A tryptophan on one strand of the addiction module toxin RelE, from the Microgenomates group, offers a broad aromatic surface to a binder. Near it lie leucine and isoleucine side chains, and the wider site is rich in lysine and arginine.

The RelE target sequence is: MYYVAASGHIPVADFLNAAGPKIKSKALRILMHVEEYGLHAVISHIKKLSGTPIWEIRILGTDSVRILFITEIDKHVLLLHAFYKKTQKTPAKDIAVALNRLDEYRGRT

The starting design, a 91-residue minibinder, is: NDKEIKLSKQFYEDMLNFAKTKSPEARKAAYEAQKKYGILEKKAELFGLSEEAVLNALLPGLEEIYDDWLEEGGDEDDPDSFYEILDEVFN

This is the structural model for those sequences.
């Protein structure tokens, strides 16, 4: 499931469309395995970010991409933010974007 | 971050050899390397799985990553960029 901004923009979907067919295909393959089999099916592509509820999908290759997500109570995933990897450690700015979108999402009732 | 593991050259070579050859001997070496560094135990705890279940999910993932690397122009005779990818997998 994609996070949808109040404006109607879908940041992760927009990012993947702009990143090109190779990166998009890799991302969709991982996401399909998660939906079909759960997170354990993609252990080689995910990491839990310590001290947060945030998980990270790693799209590996020449232009590495990261997708930040959470698991929902009903075991769905919510895709919050995507970015190109520039350093090994996830930048605090990108974590903050994901956490802010999560807070905004959870504030909807 | 403070839990990043400095993996040996032999560790990366064992992962590459498994991803390339897929032999029972290479699988055993990859298992033993991951166990030596506590990787299987750490991931088993995180996902609530046995170490065997973690290994059985992780090794096919390495095969896929290797095949993708080759398709993107990876050179089997110069595997440094594959080792960089493996560092992302395990750290």
């Amino acid at each position: 499931m994609y996070y949808v901004a109040a404006s109607g923009h879908i940041p992760v979907a927009d990012f993947l469309n702009a990143a090109g067919p190779k990166i998009k295909s890799k991302a969709l393959r991982i996401l399909m395995h998660v939906e079909e089999y759960g997170l354990h099916a993609v252990i080689s592509h995910i990491k839990k970010l310590s001290g947060t509820p945030i998980w990270e999908i790693r799209i590996l290759g020449t232009d590495s991409v990261r997708i930040l997500f959470i698991t929902e109570i009903d075991k769905h995933v919510l895709l919050l933010h995507a970015f190109y990897k520039k350093t090994q450690k996830t930048p605090a700015k990108d974590i903050a974007v994901a956490l802010n979108r999560l807070d905004e999402y959870r504030g909807r009732t | 971050n403070d839990k990043e593991i400095k993996l040996s050259k032999q560790f990366y070579e064992d992962m590459l050899n498994f991803a390339k050859t897929k032999s029972p001997e290479a699988r055993k070496a990859a298992y033993e390397a991951q166990k030596k560094y506590g990787i299987l135990e750490k991931k088993a705890e995180l996902f609530g799985l046995s170490e065997e279940a973690v290994l059985n999910a992780l090794l096919p993932g390495l095969e896929e990553i290797y095949d993708d690397w080759l398709e993107e122009g990876g050179d089997e005779d110069d595997p440094d960029s594959f080792y960089e990818i493996l560092d992302e997998v395990f750290n």

All structures and outcomes here are computed, and any effect on binding is a prediction from the modelled interface, not a measurement.

The binder approaches through helices 3, 4 and 5. On helix 3, its Leu46 and Phe47 rest against that tryptophan, target Trp55. Helix 4 runs past target His45 and Leu60 and presents acidic side chains to target Lys26 and Arg29, while helix 5 reaches target Arg58 and Arg66. Each design makes one swap in the current lead, which at first is the starting design.

The E72D design scores level with the starting design. On binder helix 4, Glu72 lies against target Lys22 and forms a salt bridge with Lys26. The shorter aspartate keeps the negative charge and pairs with both lysines, but the added pairing brings no predicted benefit, and the swap is not kept.

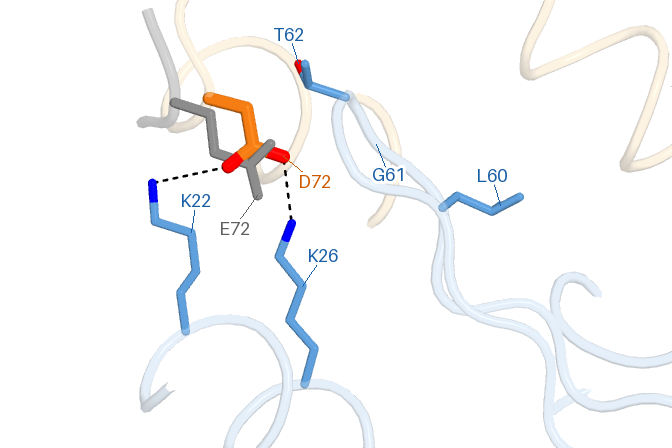
The E72D swap near target Lys22 and Lys26, with the old side chain in gray, the new one in orange and target residues in blue. Dashes in these pictures mark polar contacts in a single prediction; the text counts only contacts that most of the models share.

E88I, on helix 5, also leaves the score about where it was. Binder Glu88 makes a salt bridge with target Arg66, touches Leu60 and Lys85, and hydrogen-bonds to Arg58 through the backbone. Isoleucine retains that hydrogen bond and lies against Arg58 and Leu60. Either the new nonpolar contact offsets the lost charge pair or the pair contributes little. Glu88 stays.

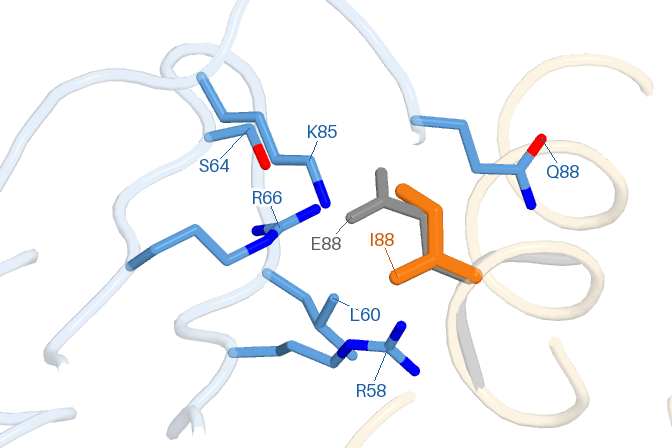
The E88I swap beside target Arg58, Leu60, Arg66 and Lys85.

With I65R, the design scores below the current lead. Ile65, on binder helix 4, sits against target His45 and Leu60. Arginine stays on His45 and hydrogen-bonds to it and to the Ser44 backbone, but gives up Leu60. Meanwhile, binder Leu58 replaces Val54 against target Ile43. The hydrogen bonds apparently do not repay the cost of putting a flexible, positive side chain in a partly nonpolar spot on a basic surface.

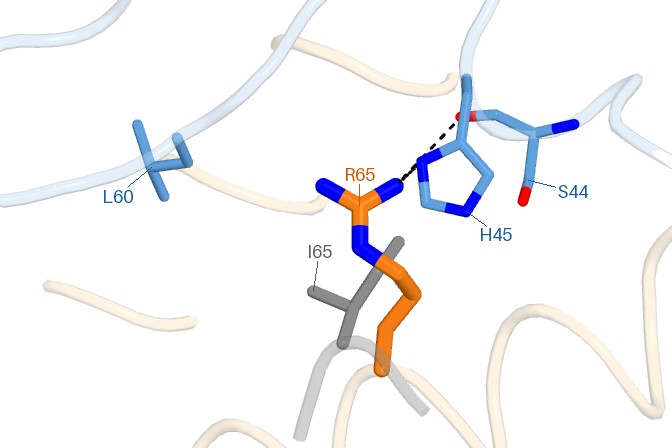
The I65R swap with target Ser44, His45 and Leu60.

E64W scores above the starting design and becomes the current lead. Glu64, on binder helix 4, has only a salt bridge with target Arg29. Tryptophan spreads across Arg29, Ile30, His33, Val42 and His45, and binder Leu58 also comes into contact with target Ile43. The indole ring can cover aliphatic side chains, histidine rings and the stem of an arginine at once, which probably buries more surface than the charge pair does.

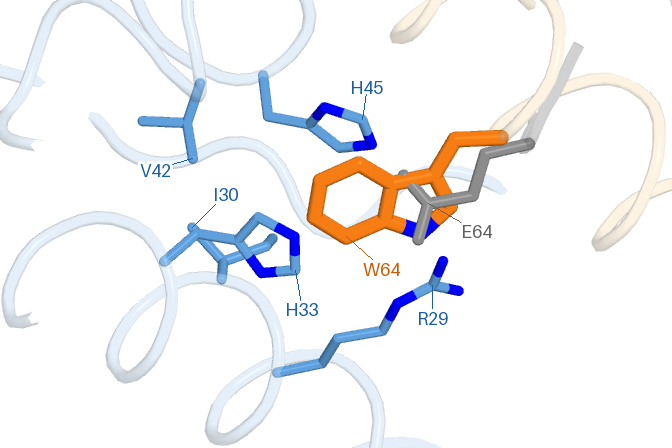
The E64W swap among target Arg29, Ile30, His33, Val42 and His45.

The N1Q design, built on this Trp64 background, scores about the same as the current lead. Asn1, at the binder's amino terminus, only grazes target Ser50, and glutamine makes no lasting contact. Little is at stake in exchanging amides so far out on the edge, and Asn1 remains.

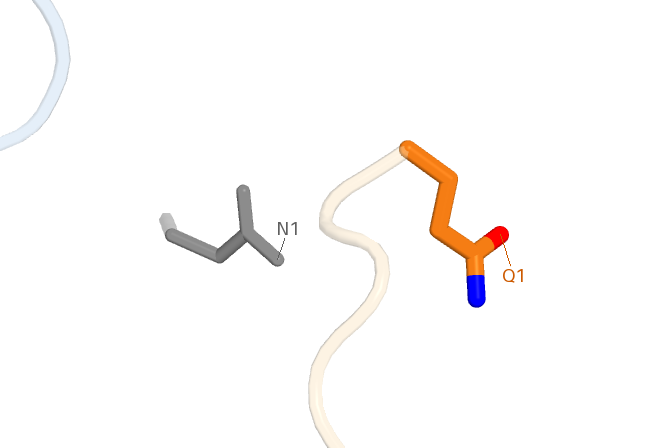
The N1Q swap, with the old binder laid onto the new pose and no target residue near enough to draw.

No clear change in score follows L49H. Leu49, in the binder loop after helix 3, leans on target His40, and histidine keeps this contact while adding a hydrogen bond. Elsewhere, binder Ala57 gains target His40 and Ala41, but several contacts lapse, including that of binder Leu58 with target Ile43. The gains and losses seem to cancel, and the swap is set aside.

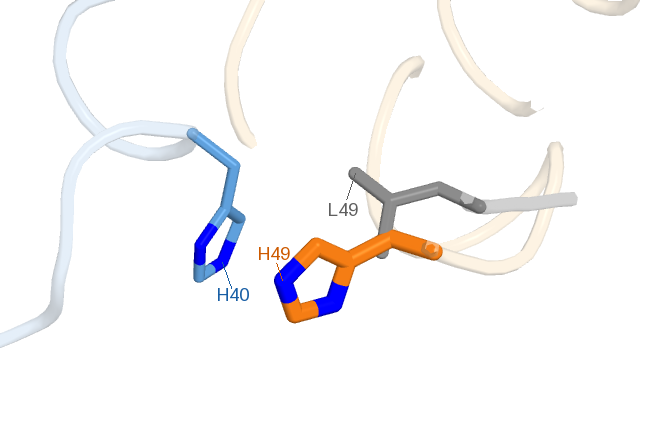
The L49H swap next to target His40.

L46P likewise scores on a par with the current lead. Binder Leu46 rests on target Trp55, and proline holds that contact while also reaching Lys48. Although proline often disturbs helices, its nonpolar ring appears to be an adequate partner for the tryptophan here. Leu46 is retained.

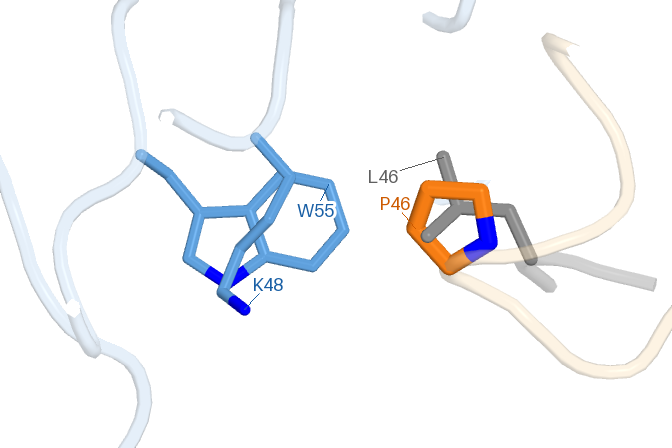
The L46P swap beside target Lys48 and Trp55.

For E72Y, the score is essentially unchanged. In the current lead, binder Glu72 pairs with target Lys22 and Lys26. Tyrosine forfeits both salt bridges and lies against Lys26, Leu60 and Gly61. Binder Asp68 switches its pairing from target Arg29 to Lys26, and binder Trp64 loses target Val42. An uncharged ring is thus tolerated at position 72, but it is not adopted.

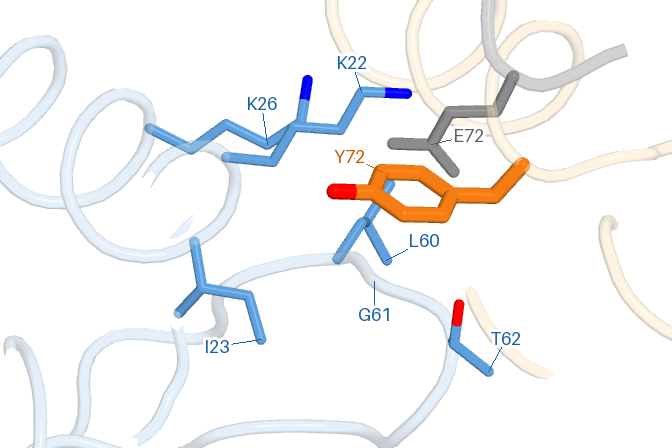
The E72Y swap near target Lys22, Lys26, Leu60 and Gly61.

The E88D design scores neither above nor below the current lead. Aspartate preserves the salt bridges that binder Glu88 now makes with target Arg66 and Lys85, along with the backbone hydrogen bond to Arg58, and drops only the contact with Leu60. Together with E88I, this suggests that position 88 is permissive about both length and charge. The lead keeps its glutamate.

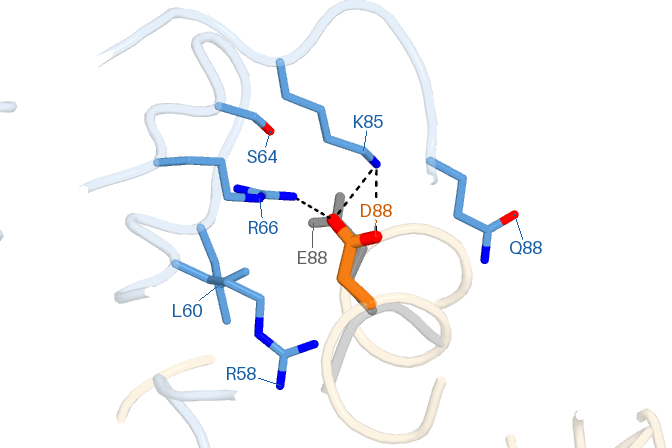
The E88D swap with target Arg58, Leu60, Arg66 and Lys85.

F47S falls below the current lead. From binder helix 3, Phe47 contacts target Leu39, His40, Ile43, Ile46 and Trp55, whereas serine only brushes Ile43 and Trp55. Its binder neighbours suffer too, with Lys43 leaving target Ile43 and Leu46 leaving Trp55. A small polar side chain cannot fill this largely hydrophobic patch, and the phenyl ring probably anchors the surrounding stretch of helix.

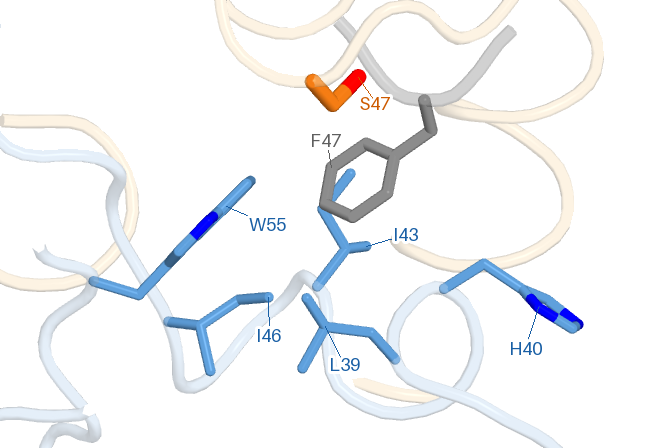
The F47S swap among target Leu39, His40, Ile43, Ile46 and Trp55.

Replacing a helix 4 glycine in G61P also gives a score below the current lead. Binder Gly61 makes only glancing contact with target Ser44 and His45, and proline settles against Ser44. However, binder Leu46 loses target Trp55, binder Phe47 loses target Leu39 and His40, and binder Lys43 approaches the similarly charged target Lys47. Proline's added bulk or rigid backbone may shift the binder enough to loosen the helix 3 contacts.

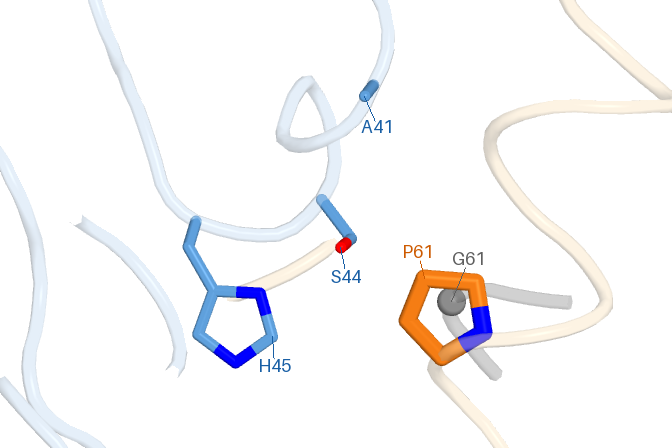
The G61P swap close to target Ala41, Ser44 and His45.

E4T yields a score comparable to that of the current lead. Position 4 lies in the binder's amino-terminal loop, where glutamate and threonine both just skim target Gln88. The charge has no evident role in the interface, and the swap is not carried forward.

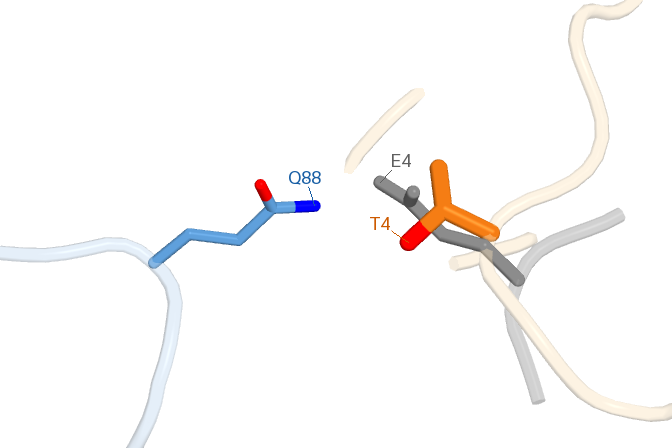
The E4T swap near target Gln88.

The W64D design scores below the current lead. Binder Trp64 covers target Arg29, Ile30, His33, Val42 and His45, while aspartate holds no persistent contact with the target. Even with an arginine nearby, a short acid seems unable to replace the surface that the ring covers.

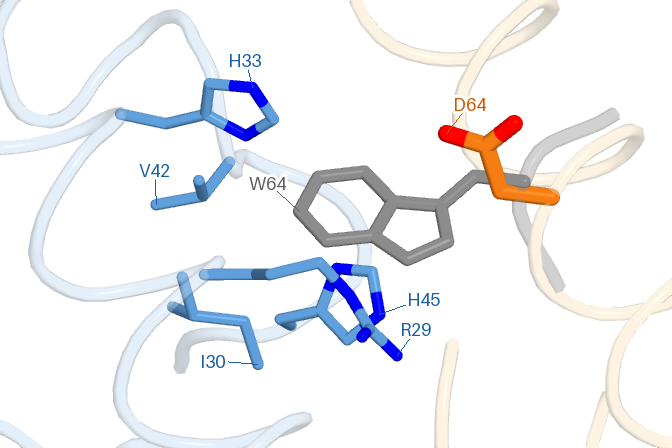
The W64D swap with target Arg29, Ile30, His33, Val42 and His45.

E72L scores above the current lead and takes its place, carrying Trp64 with it. Leucine abandons the salt bridges of binder Glu72 with target Lys22 and Lys26 and fits against Leu60 and Gly61, while binder Glu71 takes over the pairing with Lys26. Some contacts go: binder Trp64 with target Val42, binder Ile65 with target Leu60, and binder Asp68 with target Arg29. Tyrosine also reaches Leu60 and Gly61 without an improvement, so touching this loop is not sufficient. Leucine's more compact shape, or the accompanying Glu71 salt bridge, may account for the difference.

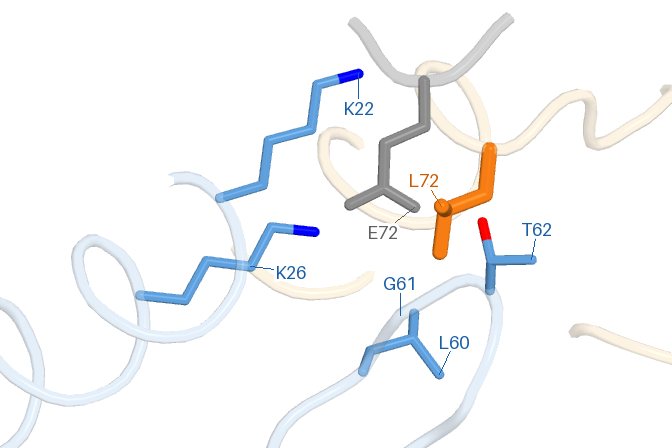
The E72L swap near target Lys22, Lys26, Leu60 and Gly61.

W64E, which restores the original residue while keeping Leu72, scores below the current lead. The contacts of binder Trp64 with target Arg29, Ile30, His33 and His45 shrink to a hydrogen bond with His45, and the original salt bridge with Arg29 does not return. Binder Glu71 also moves from target Lys26 to Lys22. The predicted advantage of tryptophan therefore holds with either glutamate or leucine at position 72.

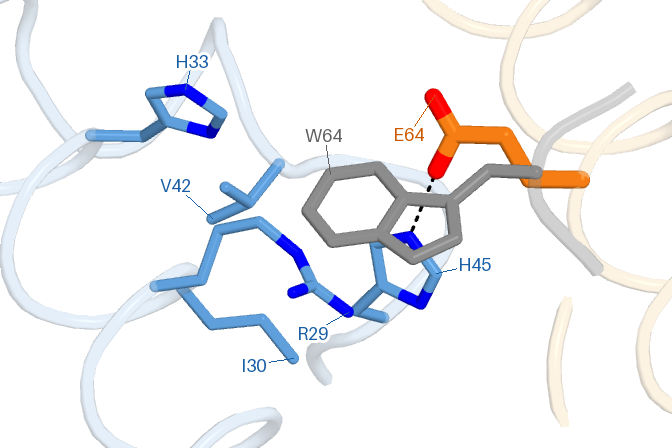
The W64E swap among target Arg29, Ile30, His33, Val42 and His45.

With E71R, the score drops far below that of the current lead. On binder helix 4, Glu71 forms a salt bridge with target Lys26. Arginine removes it and places a positive charge near target Arg29. Binder Leu72 comes away from target Leu60 and Gly61, although binder Ile65 and Glu88 pick up Leu60. Charge repulsion and the displacement of the neighbouring leucine plausibly compound each other, and Glu71 is kept.

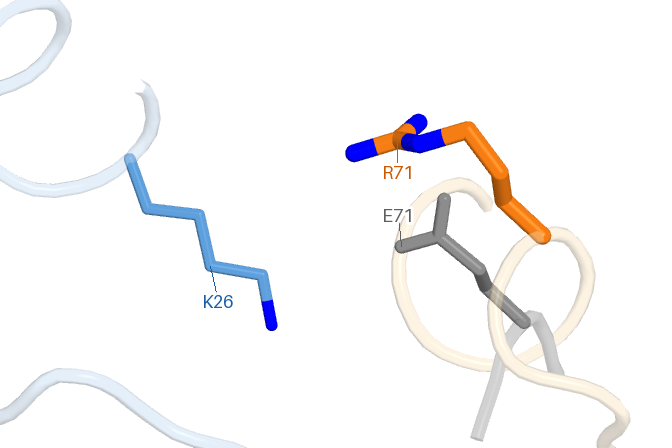
The E71R swap beside target Lys26.

The best design overall combines E64W and E72L. It scores far above the starting design, and its interface is predicted with confidence.

Its sequence is: NDKEIKLSKQFYEDMLNFAKTKSPEARKAAYEAQKKYGILEKKAELFGLSEEAVLNALLPGLEWIYDDWLELGGDEDDPDSFYEILDEVFN

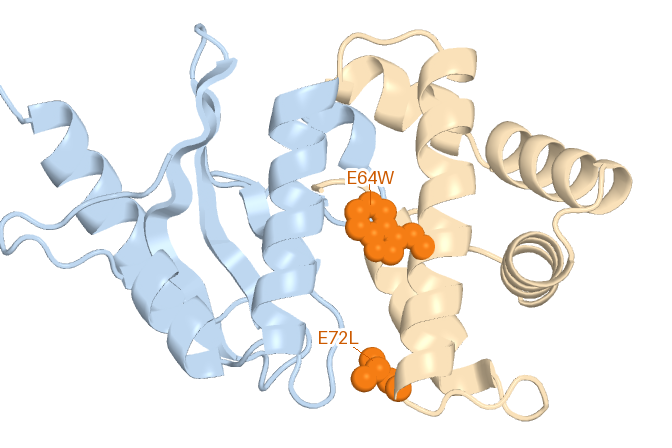
The final complex, with the target in pale blue, the binder in pale orange and the side chains that differ from the start as orange spheres.

Against this RelE surface, the predictions favor two large aromatic anchors. Binder Phe47 occupies the patch formed by target Leu39, His40, Ile43, Ile46 and Trp55, and binder Trp64 covers target Arg29, Ile30, His33 and His45. Aliphatic side chains support them, with leucine at binder position 72 against target Leu60 and Gly61, and isoleucine at binder position 65 against target Ser44 and His45. Alongside Leu72, an acid at binder position 71 is favored as the partner for target Lys26. Binder positions 1, 4, 46, 49 and 88 accept the swaps tried with little predicted effect.

The choices to avoid, on these predictions, are small polar or acidic residues at the aromatic anchors, proline in place of binder Gly61, and arginine at binder position 65 or, above all, 71. Although the site is basic, the modelled interface gains most where selected acids give way to well-fitting nonpolar side chains, with a negative charge still facing target Lys26.